The target is a bacterial nucleotidyltransferase.

Target sequence: MSREWALFFQDIIDCCAKILNFTSGMTREQFEADALHYDATVWNVSLIGEAAKNIPEEVQKQLPAIPWRKLIGMRNKLSHGYFGVDNDILWNVIQDEIPKLVHEMQRIQRECPQLFHSDSPS

Starting minibinder sequence: MSSFQKAVEKRLKRVEERAGGDDEKVKRYIEYAEEFLKTASPKLSPDFARFLQEIIDLYRRRRQ

This is the structural model for those sequences.
């Protein structure tokens, strides 16, 4: 039995890894001046929110260490006008929230593997 | 011109300004945007996917 939401879970991890790669070794000033890495980061934040929406609430309740509501609303929290972004909030997301999120999600994959492969209709 | 089309133009101008006249940087940005849409489009909101596509299309029209 397929666990489609597990693919979305992995998508979030992949997006976090991309964000960390795009911002690695950069000061905030360097990041904000680099249009490619800046926009790529914002686009991946949007993908995180969309992927989180596709994970069932039942699964979210089983994994309360992940801030699901924050992830789903993260693009809106960053918003500043039409397609604008608050740079202070974005930088805090990159420096604090993304590293914590990927570490927690990878820990869950390692410690609870049956959650991602088990399908028990009973 | 609609406010959506104005936002598209403003974003491409900002990309060009940050590139500082380096056309290769703008080209790489557009190439990444194309690849991102190809792989991520079903996962994006329709408005966001359209926004990216319009930036790409505007860049392409200017290259003629």

All structures and reported effects are computational predictions, not measurements.

## Mutant 1

Substituting binder Tyr29 to Glu and Phe36 to Gly, both in helix 2, is predicted to be severely damaging. In the parent, here the starting design, Tyr29 lies against target Ala35, Leu36 and Trp43 and hydrogen-bonds to Asp39, while Phe36 contacts target Trp43 and Leu47. The mutant cannot be placed reliably. Lost aromatic packing or a carboxylate near Asp39 could be responsible.

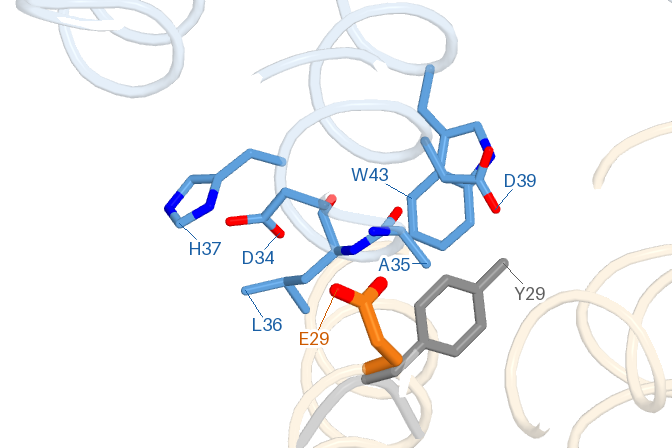
Tyr29 to Glu, overlaid on the parent's pose near target Ala35, Leu36, Asp39 and Trp43, with the old side chain gray, the new one orange and target residues blue. Throughout, dashed lines are the polar contacts of just the one model drawn; the text follows the consensus of the predictions, so the two can differ.

## Mutant 2

Binder Tyr32 to Phe, in helix 2, underperforms in silico. Both rings touch target Phe22, Leu36, Ala40 and Trp43, so the contacts do not explain the apparent value of the hydroxyl.

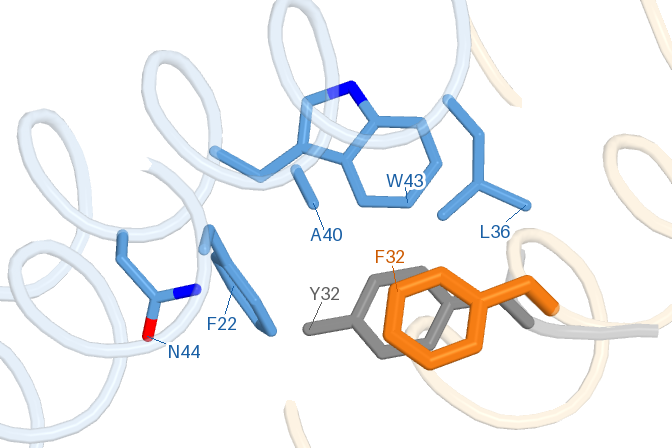
Tyr32 to Phe beside target Phe22, Leu36, Ala40 and Trp43.

## Mutant 3

Binder Asp47 to Glu, in helix 3, is computed to be favorable. Asp only grazes target Phe83, whereas Glu rests against it and hydrogen-bonds to Tyr82, presumably because the extra methylene brings this target loop within reach. The mutant becomes the parent.

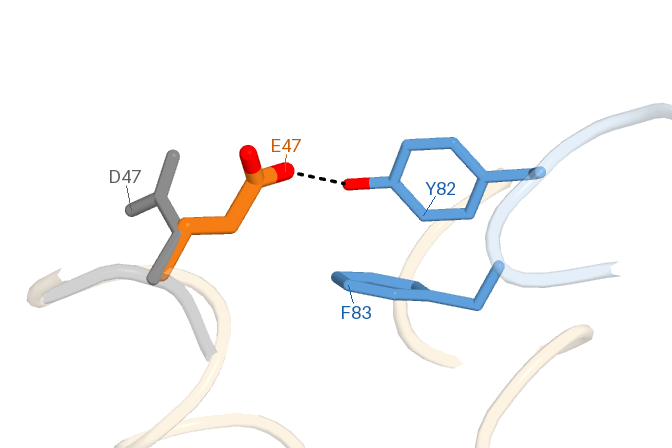
Asp47 to Glu beside target Tyr82 and Phe83.

## Mutant 4

With binder Arg11 to Tyr, in helix 1, the design underperforms heavily in silico. Arg11 forms a salt bridge with target Asp39 and a hydrogen bond to the backbone of Phe83. A neutral ring cannot supply the same charge pairing, which may be why no dependable complex emerges.

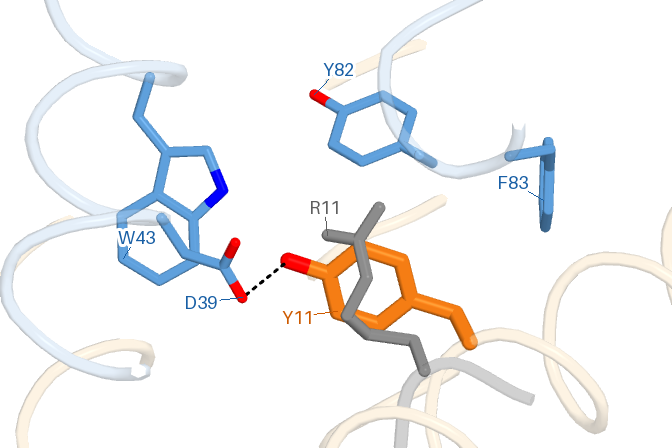
Arg11 to Tyr among target Asp39, Trp43, Tyr82 and Phe83.

## Mutant 5

Combining binder Tyr32 to Phe with Leu44 to Phe is computed to be highly unfavorable. In the parent, Tyr32 contacts target Leu36, Ala40 and Trp43, and Leu44, in the loop after helix 2, contacts target Leu47. The mutant's binding mode is uncertain. Phe32 alone cost less in an earlier parent, suggesting that the bulk of Phe44 adds to the penalty.

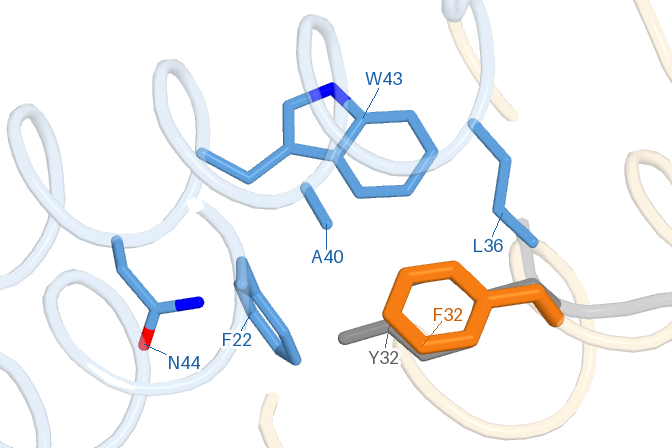
Tyr32 to Phe near target Leu36, Ala40 and Trp43.

## Mutant 6

Binder Phe48 to Tyr, in helix 3, is predicted to be tolerated, with essentially no change. The ring stays against target Trp43 and Phe83 and gains a hydrogen bond to Trp43, which may merely repay the cost of taking a hydroxyl out of water. The parent keeps Phe48.

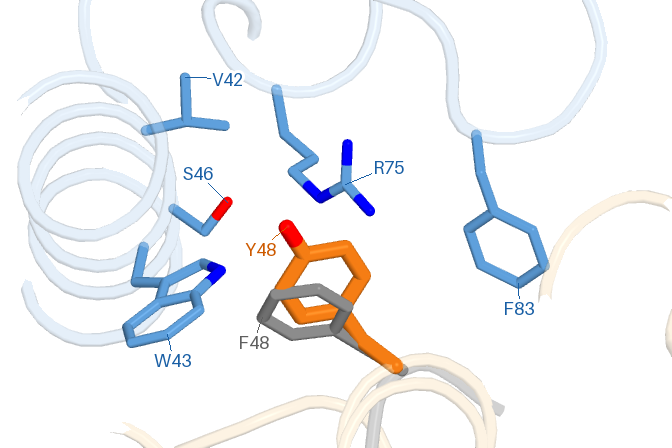
Phe48 to Tyr beside target Trp43 and Phe83.

## Mutant 7

The binder substitutions Arg28 to Gln and Phe51 to Ala are together predicted to be very damaging. Arg28, in helix 2, only brushes target Leu36, while Phe51, in helix 3, sits against target Phe83. The mutant has no well-defined placement. Loss of the ring is the likelier cause, although neither substitution is tested alone.

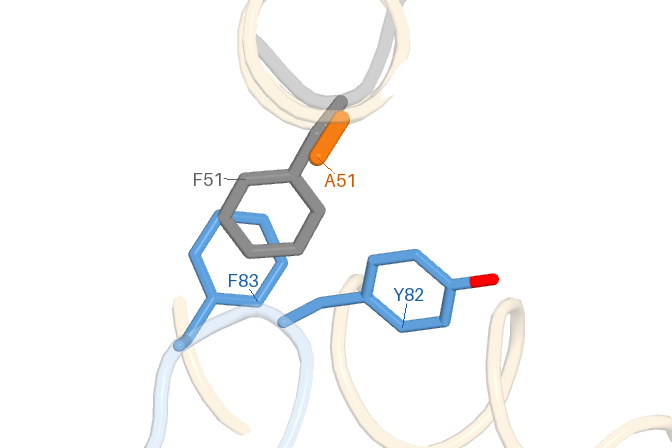
Phe51 to Ala near target Tyr82 and Phe83.

## Mutant 8

Binder Arg18 to Gln with Tyr32 to Leu is computed to be unfavorable. In helix 1, Gln18 keeps the hydrogen bond to the backbone of target Glu32 and adds one to that of Ala35, but loses contact with target Ala33. Leu32 still touches target Leu36 and Trp43 but not target Ala40, and the binder's own Ala40 loses target Leu47. Reduced packing may outweigh the added hydrogen bond.

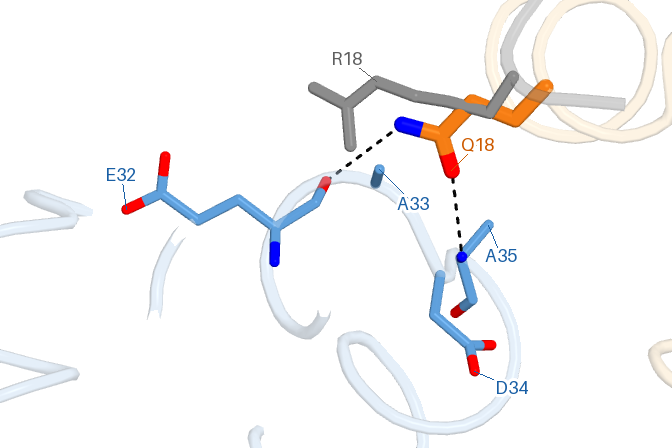
Arg18 to Gln beside target Glu32, Ala33 and Ala35.

## Mutant 9

A mutant carrying binder Glu47 to Asp and Leu52 to Ile, both in helix 3, outperforms the parent in silico. Restoring Asp47 gives up the hydrogen bond to target Tyr82 and most of the contact with Phe83, while Ile52 touches target Trp43 as Leu did. Because Asp47 was the poorer option alongside Leu52, the gain points to Ile52. Its β-branched shape may fit better, though the contacts show no difference. This mutant becomes the parent.

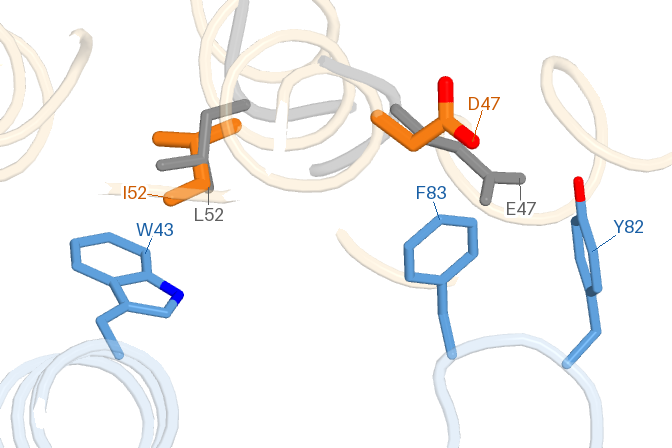
Glu47 to Asp and Leu52 to Ile with target Trp43, Tyr82 and Phe83.

## Mutant 10

For binder Ala33 to Phe, in helix 2, the computed effect is strongly unfavorable. The Ala methyl lies against target Trp43, probably leaving no room for a benzyl group, and the mutant yields no trustworthy complex.

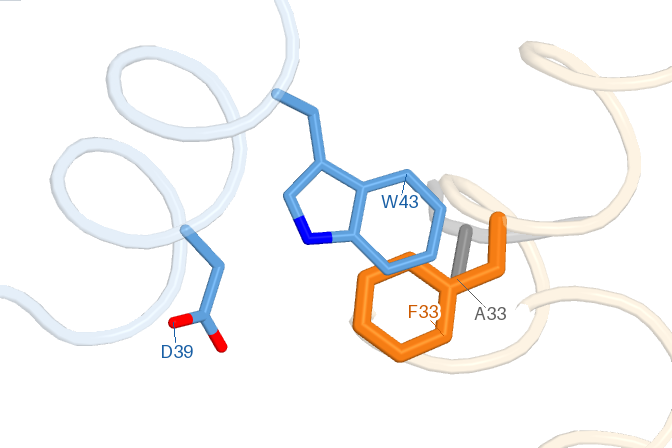
Ala33 to Phe near target Asp39 and Trp43.

## Mutant 11

Binder Tyr32 to Gln underperforms by a wide margin in silico. Gln retains contact with target Leu36 but loses target Ala40 and Trp43. A flexible, polar amide is likely a poor cover for this hydrophobic patch.

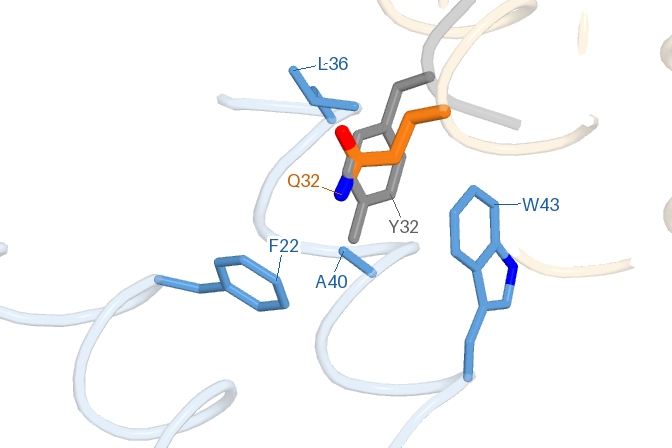
Tyr32 to Gln beside target Leu36, Ala40 and Trp43.

## Mutant 12

Binder Ser3 to Asp, at the start of helix 1, is computed to be neutral. Both short side chains touch target Tyr82, and the added charge appears to matter little. Ser3 is retained.

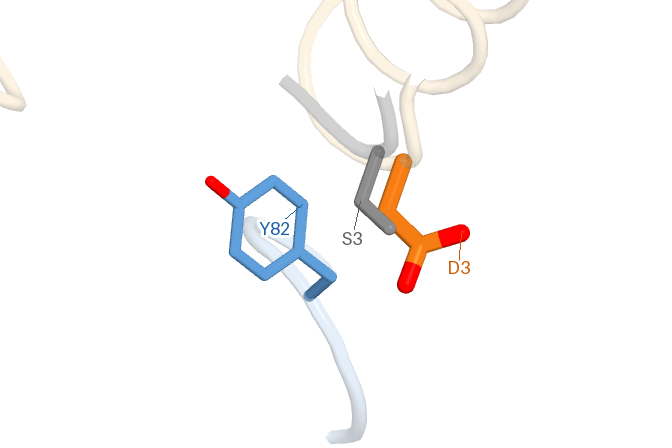
Ser3 to Asp beside target Tyr82.

## Mutant 13

Pairing binder Ser3 to Glu with Ile52 to Leu is predicted to be markedly damaging. Glu3 fails to hold the contact with target Tyr82. Leu52 still meets target Trp43, but binder Phe4 and Phe48 both lose target Phe83. The return to Leu could account for much of the decline, given mutant 9, although Glu3 may contribute.

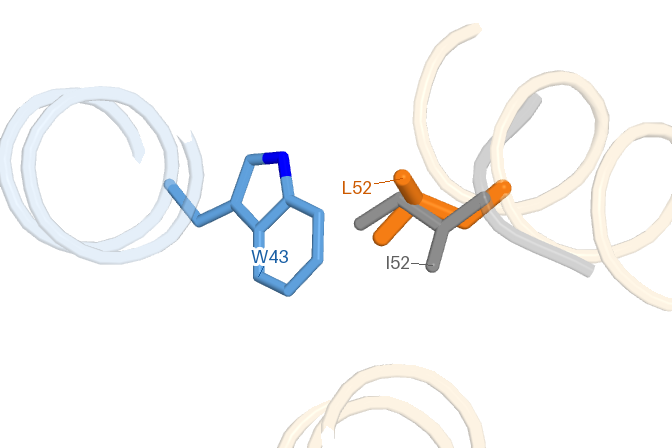
Ile52 to Leu beside target Trp43.

## Mutant 14

With binder Phe4 to His and Lys43 to Gln, the design greatly underperforms in silico. Phe4, in helix 1, lies against target Tyr82 and Phe83, whereas the more polar His makes no stable contact. In helix 2, Gln43 trades the salt bridge to target Asp11 for contact with target Leu47. Binder Tyr32 picks up target Phe22, evidently too little to compensate. Either substitution could be the main cause.

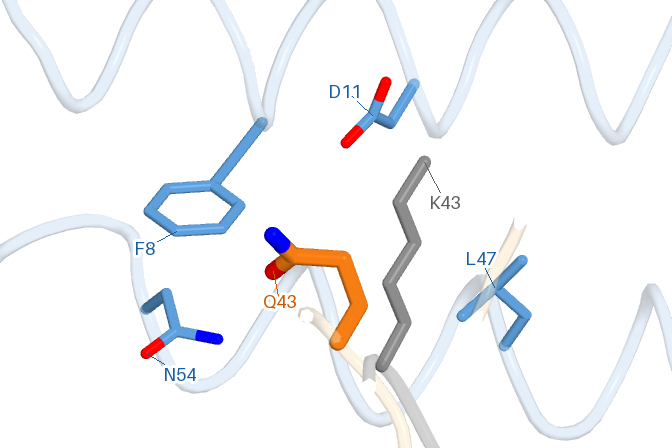
Lys43 to Gln near target Asp11 and Leu47.

## Mutant 15

Binder Phe36 to Ala is computed to be sharply unfavorable. A methyl cannot span target Trp43 and Leu47 as the ring does, and the mutant's position on the target is unresolved. Ala suits helices well, so lost packing is the probable cause, and it may also explain mutant 1.

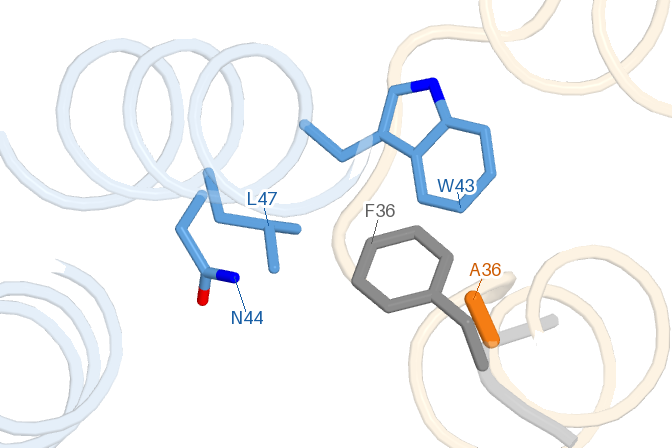
Phe36 to Ala near target Trp43 and Leu47.

## Mutant 16

Together, binder Arg11 to Tyr and Tyr32 to Phe are predicted to be severely damaging. The pair removes the arginine that links target Asp39 to the Phe83 backbone, along with the hydroxyl of the ring on target Leu36, Ala40 and Trp43. No reliable complex results, as with Tyr11 alone, which is probably sufficient here too.

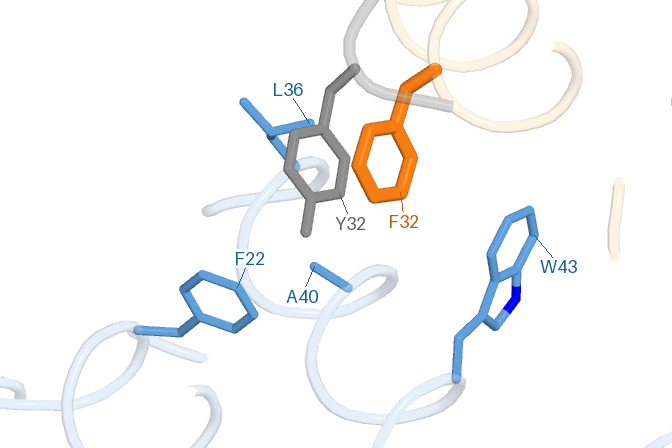
Tyr32 to Phe with target Phe22, Leu36, Ala40 and Trp43.

## Mutant 17

Binder Val15 to Met with Ser45 to Ala underperforms substantially in silico. Val15, in helix 1, rests on target Ala35, and Ser45, in the loop, makes only marginal contact with target Glu50. The mutant cannot be positioned with confidence. Met may crowd Ala35, or the loop may need the Ser hydroxyl, but the two effects are not separated.

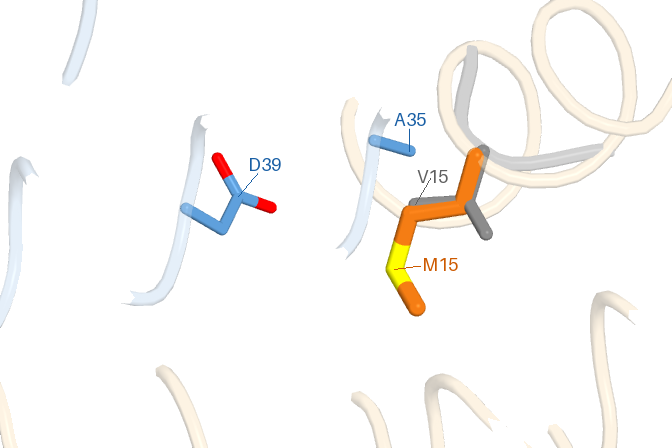
Val15 to Met, overlaid on the parent's pose near target Ala35 and Asp39.

## Final design and target preferences

The best design is mutant 9: MSSFQKAVEKRLKRVEERAGGDDEKVKRYIEYAEEFLKTASPKLSPDFARFIQEIIDLYRRRRQ

It differs from the start only by Leu52 to Ile, yet far outperforms it in silico, with a confidently modelled interface.

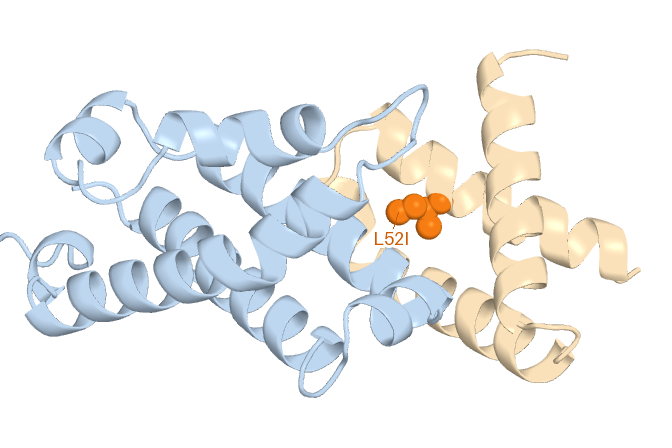
The final complex, with the target pale blue, the binder pale orange and the substituted Ile52 side chain as orange spheres.

The predictions favor a close hydrophobic fit around target Trp43. On the binder, this means a large ring at Phe36, a small side chain at Ala33, Ile rather than Leu at position 52, and Tyr rather than Phe or Gln at position 32. Position 48 accepts Phe or Tyr. The main polar requirement appears to be binder Arg11, which engages target Asp39 and the Phe83 backbone.

Binder Tyr29 at target Asp39, Phe4 and Phe51 at the Tyr82–Phe83 loop, Lys43 at target Asp11, and Val15, Arg18 and Leu44 also seem worth keeping, although they are changed only in combination. Binder position 3 tolerates Asp, and Glu47 is predicted to be advantageous with Leu52 but is untested with Ile52.

The predictions argue against stripping aromatic rings from the interface, adding bulk against target Trp43, or giving up the charge pairing with target Asp39. An added hydrogen bond does not by itself ensure better predicted binding.